A protein surface that mixes exposed hydrocarbon with polar groups poses a double problem. A binder must cover the nonpolar patches closely while supplying partners for the polar groups it takes away from water. The site considered here, on a lipoprotein from Nocardioides, is such a surface, assembled from strands, loops and a hydrophobic N-terminal helix.

Target sequence: MRGAAAVVLVGLLAAACSGADEGASDADRPSTSAHSPEAVVIRTKLTVAPTAGAEVVATGEVLEGSTLGDSPFCVGGAIKDSHANLDPEVEPLGLLARTITCPDGTVKVGFTPGQASGLKQTGTWTIASGTGAYEGLDGSGEFETTYDASDDALARETYTGTVTR

The starting design is a helical minibinder of 71 residues: SSDEEIEERVENLIDGVIFLTRRHPSAAKPFIEYFSKVLEALNKMPDSELIEKIKEEIKELLEELEAQVSQ

A model of the two together, with the target as the first chain:
């Protein structure tokens, strides 16, 4: 389907159908894939910007315990969250954007909030792009955010999922 | 069924957006812009029960987001 309505509906349906559409089946158990998946864990602390309409939604830092495969990932790296390019005529990578700045390159992630209860919120993320050591990085997964009980501008958040390079 | 799964995913997305923007008002305005465009796009689609339900949920979301920005 083409046009704005088609792109938006396809995006919503793709998100909804990803768990149900396992029958759309390329056989995806290749033991010889050039892009073997690696586990990723990104642990973060975040401070949410207080100003409505601000260009920067949050800032933060990558914490110890973050890994890409067997190696530490970007510990101490800077995080800046902003609004994504939210054009419904282009399939969005997420409703918000996160730029992670590491000594050896950058990673841009699209992310979308999901269900929340109490001080916890989950959601999904997808790699938008990478530079330097992260050029060609692709992947997706889920996140869980826990807001501070005393200061709801503060949070800790963990991304988990898989990537390929 | 796939219609019920789509409805649930849309509801979960909407609930997540509202939760986020209540804690982080800085995110509300871009979501208003995005979901206004989504609603416009859905208005151009052939009618169905699913499409009409999604439109109503998005209208309710937009009302909530507009109220947050007006505070």
């Amino acid at each position: 389907m083409r046009g704005a309505a088609a792109v938006v509906l396809v995006g919503l349906l793709a998100a909804a159908c990803s768990g149900a559409d396992e029958g759309a089946s390329d056989a995806d158990r290749p033991s010889t894939s050039a892009h073997s998946p690696e586990a990723v864990v990104i642990r973060t602390k975040l401070t949410v910007a207080p100003t409505a309409g601000a260009e920067v939604v949050a800032t933060g830092e990558v914490l110890e315990g973050s890994t890409l495969g067997d190696s530490p990932f970007c510990v101490g790296g800077a995080i800046k969250d902003s609004h994504a390019n939210l054009d419904p005529e282009v399939e969005p990578l997420g409703l918000l954007a996160r730029t992670i700045t590491c000594p050896d390159g950058t990673v841009k992630v699209g992310f979308t909030p999901g269900q929340a209860s109490g001080l916890k919120q989950t959601g999904t993320w997808t790699i938008a792009s990478g530079t330097g050591a992260y050029e060609g990085l692709d992947g997706s997964g889920e996140f869980e955010t826990t807001y501070d009980a005393s200061d709801d501008a503060l949070a800790r958040e963990t991304y988990t999922g898989t990537v390929t390079r | 069924s796939s219609d019920e799964e789509i409805e649930e995913r849309v509801e979960n997305l909407i609930d997540g957006v509202i939760f986020l923007t209540r804690r982080h008002p800085s995110a509300a305005k871009p979501f208003i812009e995005y979901f206004s465009k989504v609603l416009e796009a859905l208005n151009k689609m052939p009618d169905s029960e699913l499409i009409e339900k999604i439109k109503e949920e998005i209208k309710e979301l937009l009302e909530e987001l507009e109220a947050q920005v007006s505070q």

All structures and binding outcomes below are computational estimates, and none has been measured.

At the outset, the binder's first helix sets Asn12 against target Gln115 and Phe19 against target Ala116, Gln121 and Tyr147. Its second helix brings Phe31 and Tyr34 onto target Leu95. Each round edits the best design so far, called the parent sequence.

## Round 1: Around the first loop

With the parent sequence as the baseline, H24F/S26V/P30T leaves predicted affinity about level. In the binder's loop, Phe24 keeps the contact that histidine makes with target Val48 and adds Tyr147. In helix 2, Val26 packs on target Thr51, Ala54 and Val57, where serine only grazes the surface, and Thr30 adds a hydrogen bond to target His83. The pose shifts, and the extra contacts bring no net benefit, so the parent stays.

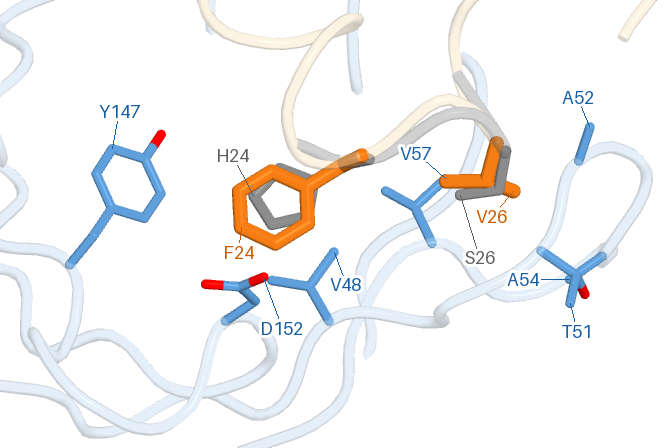
S26V and H24F near target Val48, Thr51, Val57 and Tyr147, with old side chains gray, new ones orange and target residues blue. Each close-up shows one of several predicted models, with close polar atoms joined by dashes; the discussion ignores those that don't recur across predictions.

## Round 2: Positions 12, 19 and 38

For N12S/F19L/V38W, the computed effect on binding is negative. No reliable pose emerges, so only the old contacts can guide us. Serine may be too short to copy the hydrogen bond from binder Asn12 to target Gln115, and leucine lacks the flat face that Phe19 offers target Tyr147. Tryptophan adds bulk where Val38 has no steady contact. Any of these could be responsible, and the set is dropped.

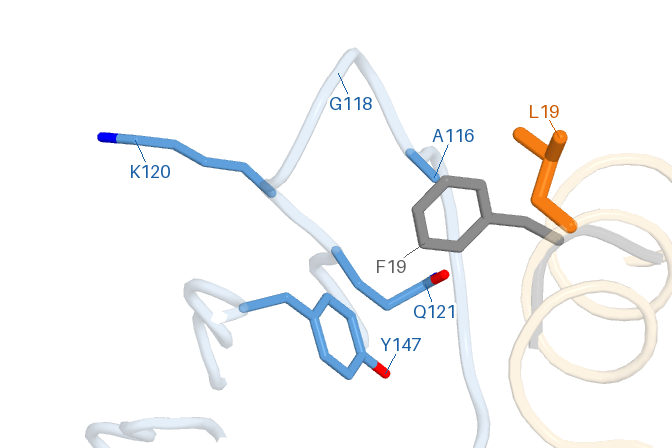
F19L beside target Ala116, Gln121 and Tyr147.

## Round 3: Glutamines in helix 1

Carrying E5Q/R9Q/R23Q, the modelled complex appears less stable than with the parent sequence, and its geometry is uncertain. In the parent, binder Arg9 hydrogen-bonds to the backbone of target Ala16, Arg23 lies against target Tyr147, and Glu5 has no lasting contact. Glutamine removes each charge and shortens the reach of both arginines, but the three effects cannot be separated. None of the edits is kept.

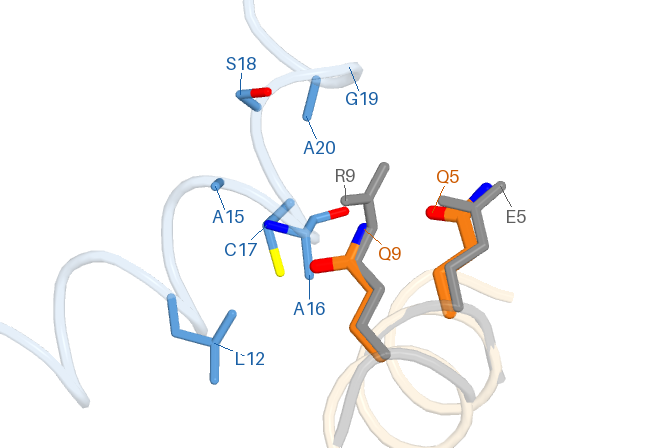
R9Q and E5Q, with target Leu12, Ala15, Ala16 and Cys17.

## Round 4: Position 31

Next to the parent sequence, the F31L variant is predicted to bind worse. Binder Phe31 rests on target Leu95 and Leu96, whereas the leucine variant cannot be placed with confidence. Since both side chains are nonpolar, this single edit suggests that the patch needs the size or shape of the ring as well. Phe31 stays.

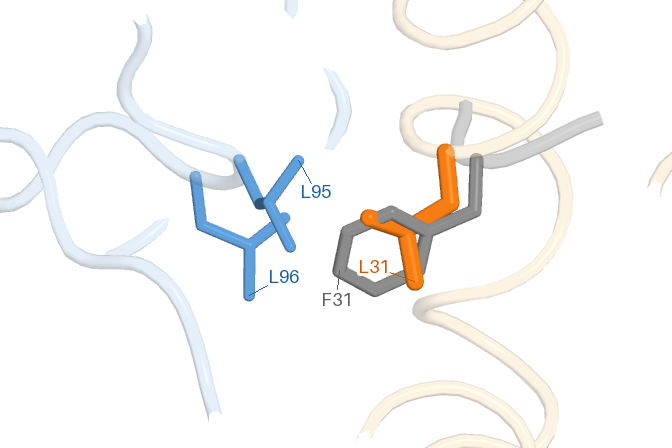
F31L with target Leu95 and Leu96.

## Round 5: Position 35

If F35Y is made, the binder is expected to bind worse. Phe35, a turn further along helix 2, only brushes target Leu95, and the variant has no dependable pose. So light a contact hardly explains the loss. The added hydroxyl may sit in nonpolar surroundings without a partner, either at the interface or within the binder. Phenylalanine is retained.

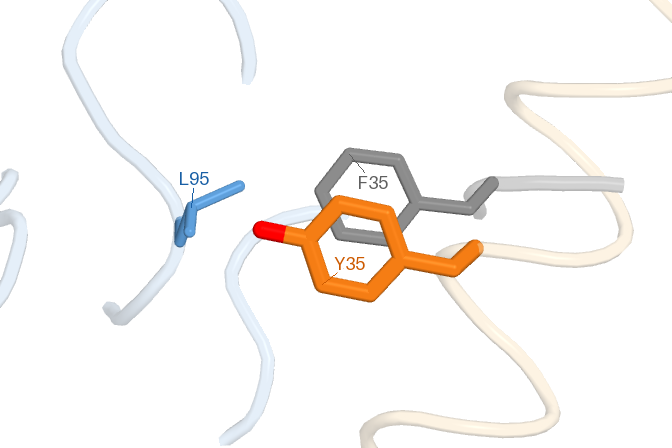
F35Y near target Leu95.

## Round 6: Positions 16, 19 and 38

Make G16T/F19L/V38G in this binder, and predicted binding goes down, with no trustworthy pose. The backbone of binder Gly16 hydrogen-bonds to target Gln121, a close approach that a branched threonine could obstruct. The variant also loses the Phe19 ring, and glycine at 38 may loosen helix 2. With several plausible causes, no single edit takes the blame. The parent stands.

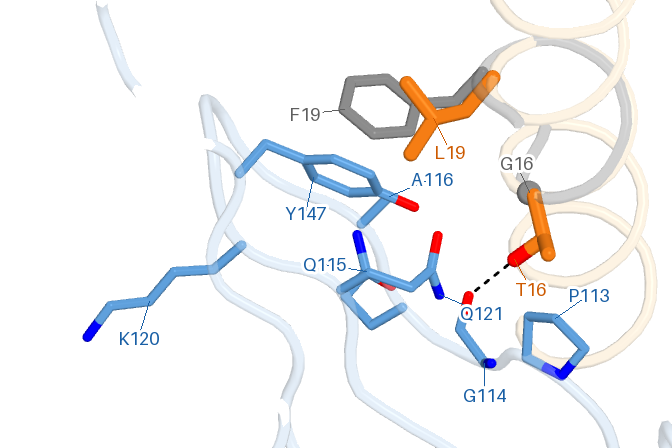
G16T and F19L facing target Gly114, Gln115, Ala116, Gln121 and Tyr147.

## Round 7: Positions 19, 37 and 38

Against the parent sequence, F19Q/K37V/V38W lowers predicted affinity. Again the binding mode is unresolved. Glutamine puts a polar amide where binder Phe19 covers target Ala116 and Tyr147, while Lys37 and Val38 have no steady target contacts to lose. Every set so far that replaces Phe19 has fared worse, but each also replaces Val38, so the cause remains open. The edits are discarded.

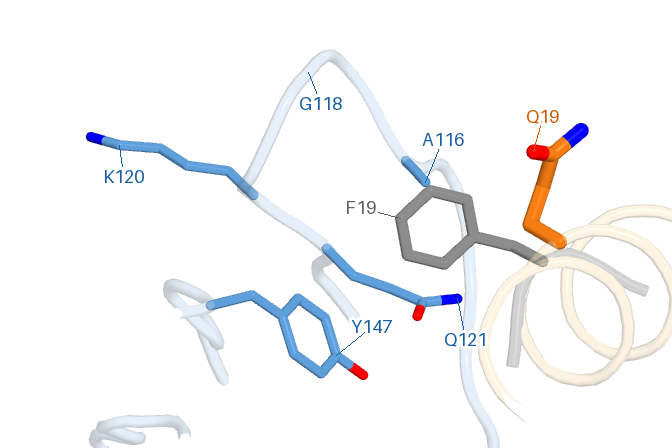
F19Q beside target Ala116, Gln121 and Tyr147.

## Round 8: Positions 13, 24 and 30

For L13M/H24Y/P30S, the computed effect on binding is strongly positive. Binder His24 packs only on target Val48. Tyr24 also reaches Pro50 and Tyr147 and hydrogen-bonds to the backbone of Asp152, a bond that the phenylalanine of round 1 has no hydroxyl to make. Binder Met13 keeps leucine's contact with target Leu95 and extends to Thr112, while Ser30, like proline, lies against target His83.

The pose shifts, letting binder Asp15 hydrogen-bond to target Gln115 and binder Arg23 engage the Asp148 backbone and Asp152. The gain belongs to the set as a whole, which becomes the parent sequence.

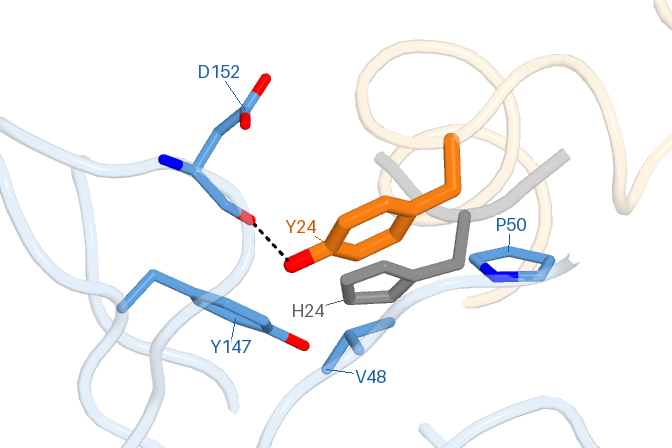
H24Y among target Val48, Pro50, Tyr147 and Asp152.

## Round 9: Positions 23, 34 and 38

Carrying R23M/Y34I/V38F, the modelled complex appears far less stable than with the new parent, and no convincing pose is found. Methionine cannot reproduce the hydrogen bond from binder Arg23 to the target Asp148 backbone, nor offer a positive charge near Asp152. Isoleucine removes the Tyr34 ring from target Val8 and Leu95, and phenylalanine enlarges position 38, which has no steady contact. The lost polar pairing is a plausible but unisolated cause. The parent is kept.

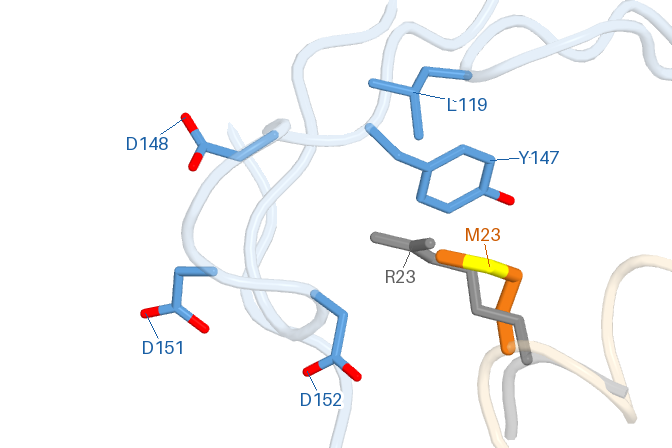
R23M near target Tyr147, Asp148 and Asp152.

## Round 10: Position 24

Next to the parent sequence, the Y24H variant is predicted to bind far worse, and it has no well-defined pose. This reversal isolates one edit from round 8 and shows that the parent depends heavily on Tyr24. Histidine is aromatic and can hydrogen-bond, but it is probably too short to cover target Val48, Pro50 and Tyr147 while reaching the Asp152 backbone. Tyrosine stays.

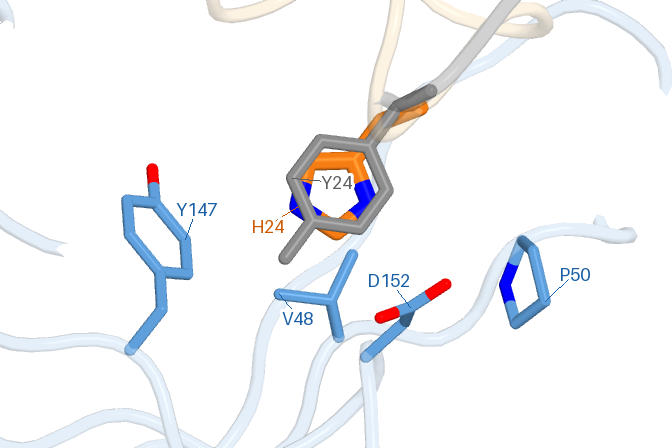
Y24H among target Val48, Pro50, Tyr147 and Asp152.

## Round 11: Position 27

If A27I is made, the binder is expected to bind better. Near the start of helix 2, binder Ala27 just grazes target His83. Isoleucine reaches Val57 too, though both contacts are light, and binder Tyr24 loses its packing on target Pro50. The larger nonpolar group may fill a gap, but the contacts explain the gain only in part. A27I joins the parent sequence.

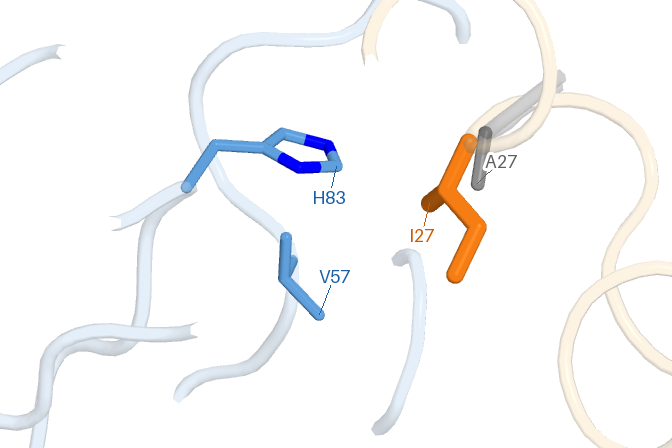
A27I with target Val57 and His83.

## Round 12: Position 15

Make D15S, and predicted binding stays about where it is. In this parent's model, binder Asp15 merely skims target Gly114, and serine skims Gly114 and Gln115. Elsewhere, binder Arg9 loses its bond to the target Ala16 backbone and binder Val38 leaves target Val8. The charge at 15 seems dispensable, but with nothing gained, aspartate remains.

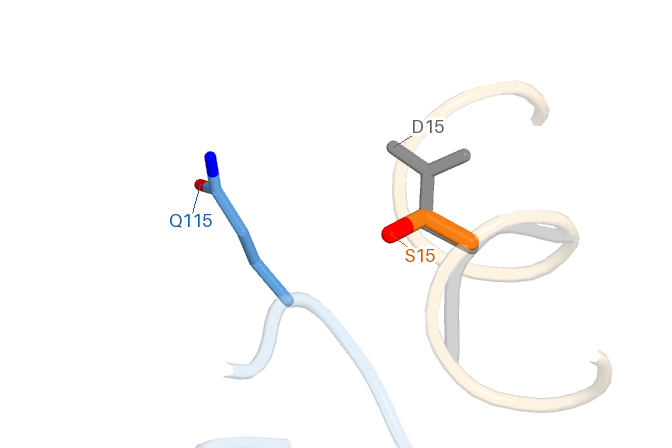
D15S beside target Gln115.

## Round 13: Position 37

With the parent sequence as the baseline, K37Q keeps predicted affinity essentially unchanged. Lysine and glutamine at this helix 2 position both make only a glancing contact with target Ala5, and the loss of packing between binder Ile6 and target Cys17 has no evident cost. A peripheral position can plausibly take either polar side chain. The edit is not adopted.

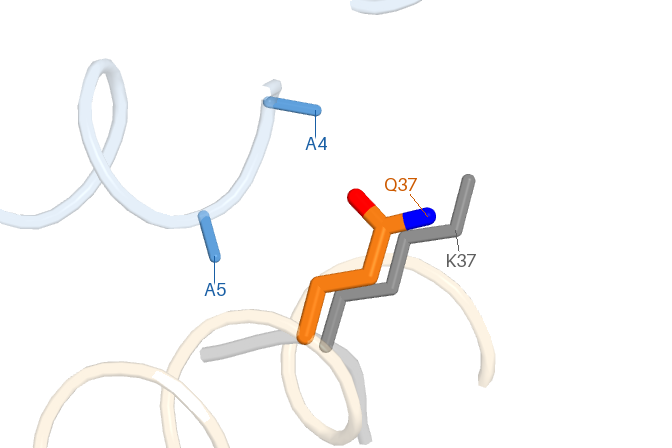
K37Q near target Ala4 and Ala5.

## Round 14: Positions 9, 27 and 67

For R9Q/I27M/A67E, the computed effect on binding is positive. Where binder Ile27 touches lightly, the longer, flexible Met27 packs on target Pro50, Val57 and His83. Binder Tyr24 regains Pro50, and binder Ser26 hydrogen-bonds to the Pro50 backbone and packs on Thr51. Gln9 gives up arginine's contacts with target Ala16, so that loss is tolerable here, and position 67 in helix 3 has no steady contact before or after. Methionine is the likeliest contributor, though it is not tested alone. All three edits enter the parent sequence.

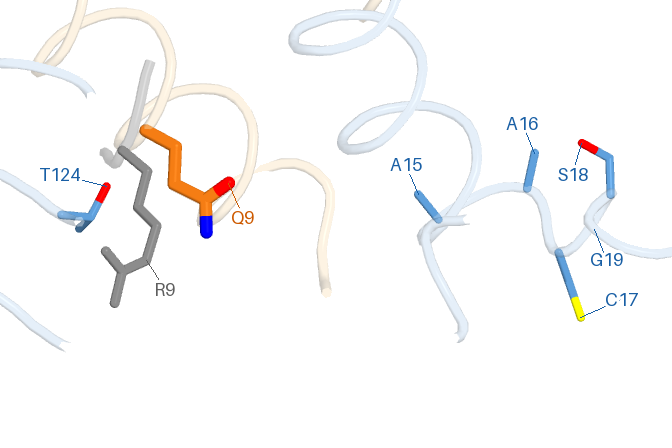
R9Q with target Ala15, Ala16 and Cys17.

## Round 15: Position 31

Carrying F31S, the modelled complex appears much less stable than with the parent sequence. Binder Phe31 now packs on target His83 and Leu95, whereas serine scarcely reaches Leu95. Binder Met13 also loses Leu95, and binder Arg23 loses its bond to the target Asp148 backbone. New contacts, including a hydrogen bond from binder Ser30 to His83, do not compensate. Together with round 4, this argues for a large ring here, and Phe31 is retained.

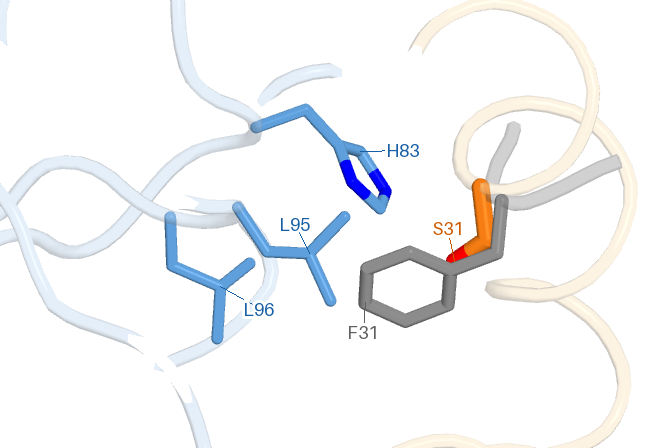
F31S with target His83, Leu95 and Leu96.

## Round 16: Positions 15, 26 and 50

Next to the parent sequence, the D15L/S26F/L50R variant is predicted to bind about equally well. Binder Phe26 spreads over target Val48, Ala49, Pro50 and Val57, but serine's bond to the Pro50 backbone is gone, and binder Tyr24 and Met27 lose their packing on Pro50. Binder Leu15 touches target Gln115 without the hydrogen bond that aspartate makes in this parent. Binder position 50 stays out of the interface. Gains and losses seem to cancel, and the parent stands.

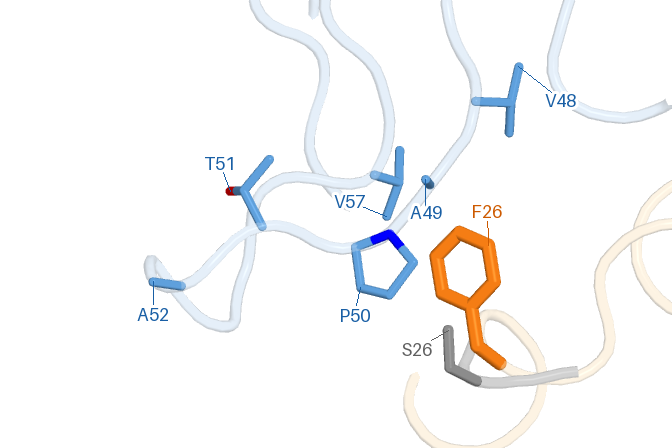
S26F near target Val48, Ala49, Pro50, Thr51 and Val57.

## Round 17: Positions 6, 13 and 19

If I6L/M13H/F19L is made, the binder is expected to bind far worse. The pose shifts. Binder Leu19 keeps target Ala116 but loses Gln121 and Tyr147, and the more polar His13 holds target Thr112 while trading Leu95 for Leu12. Binder position 6 moves from target Leu12 to Leu13, and Arg23 loses its bond to the target Asp148 backbone. Poorer packing at 13 and 19 is a reasonable explanation, though their shares are unknown. The set is dropped.

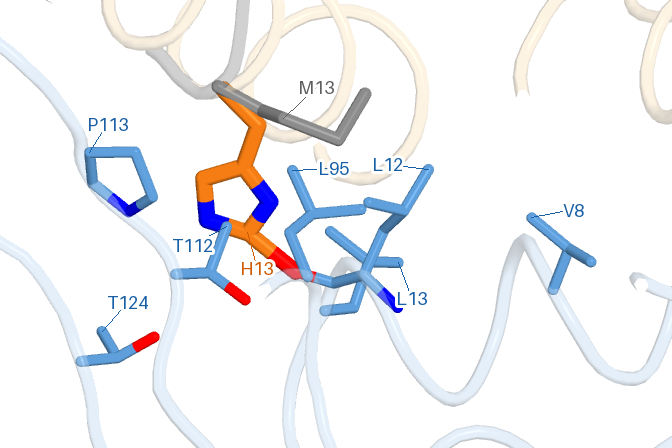
M13H among target Leu12, Leu95, Thr112 and Pro113.

## Round 18: Position 34

Make Y34M, and predicted binding holds steady. Binder Tyr34 packs on target Ala4 and Leu95 and hydrogen-bonds to the Ala4 backbone. Methionine gives up Ala4, keeps Leu95 and adds Leu86. A long nonpolar side chain thus seems able to stand in for the ring and its hydroxyl, but it offers no advantage, and tyrosine remains.

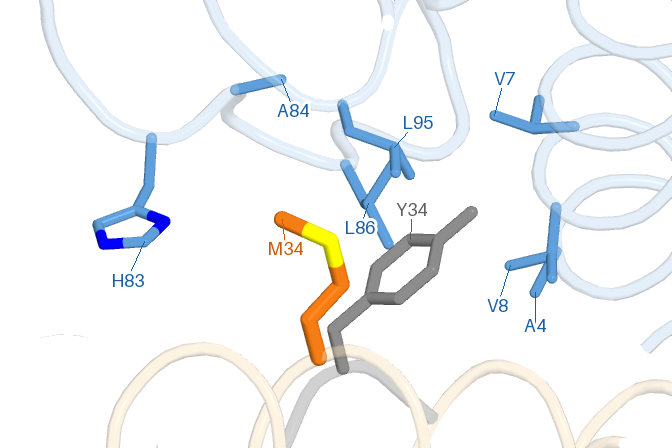
Y34M with target Ala4, Leu86 and Leu95.

## Round 19: Positions 26, 44 and 51

Relative to the parent sequence, S26H/K44R/I51F lowers predicted affinity. Binder His26 hydrogen-bonds to the backbone of target Ala49 in place of Pro50 and packs on Pro50, Thr51 and Ala52. Binder Arg44 grazes target Glu89 and Phe51 reaches target Leu9, both from positions previously without steady contact. However, binder Tyr24 and Met27 lose Pro50, and Met27 also loses His83. Displacing these neighbours may outweigh the additions, although Phe26 accompanied a similar loss of Pro50 without a net penalty. The edits are not kept.

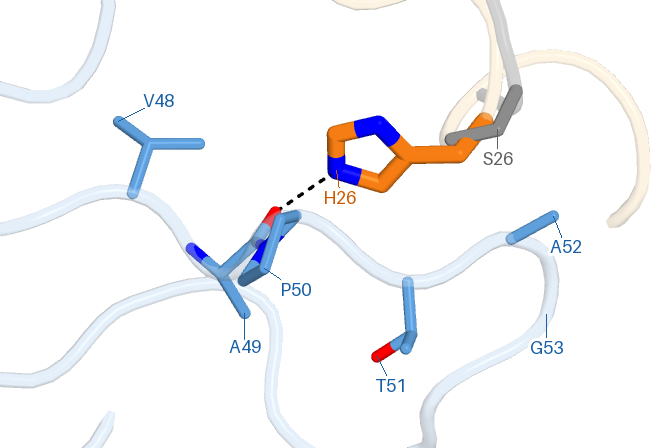
S26H beside target Ala49, Pro50, Thr51 and Ala52.

## The resulting binder

The best design is the parent sequence from round 14, which differs from the start by R9Q/L13M/H24Y/A27M/P30S/A67E. It is predicted to bind far better than the starting design, with a confidently modelled interface.

Final sequence: SSDEEIEEQVENMIDGVIFLTRRYPSMAKSFIEYFSKVLEALNKMPDSELIEKIKEEIKELLEELEEQVSQ

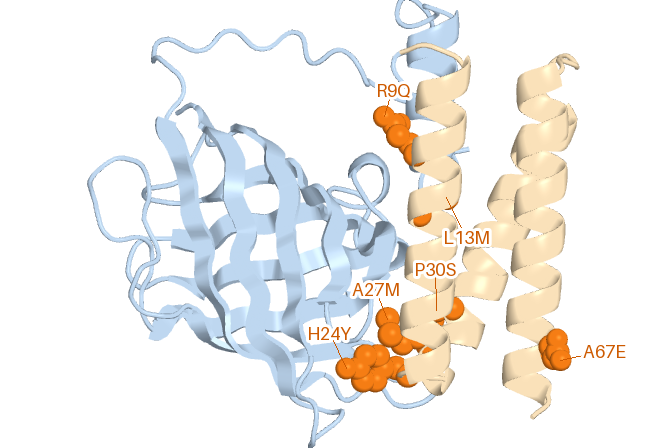
The whole final complex, with the target pale blue, the binder pale orange and side chains that differ from the start as orange spheres.

The predictions favor two aromatic anchors on the binder, both supported by single edits. Tyr24 covers target Val48, Pro50 and Tyr147 while hydrogen-bonding to the Asp152 backbone, and Phe31 covers target His83 and Leu95. Between them, position 27 prefers a nonpolar side chain larger than alanine, with methionine packing most fully.

On evidence from combined edits only, the predictions also favor keeping binder Met13 against target Leu95 and Thr112, Gly16 close to Gly114 and Gln121, and Phe19 against Ala116 and Tyr147. The same holds for binder Asn12, bonded to target Gln115, and Arg23, which forms a salt bridge with target Asp152 in the final model. Binder positions 15, 34 and 37 are more forgiving.

The changes to avoid are smaller side chains at 24 or 31 and a hydroxyl on Phe35. Sets that replace Val38 all fare poorly, and those that enlarge Ser26 bring no predicted gain, so added contact is worth seeking only where it leaves the neighbouring packing intact.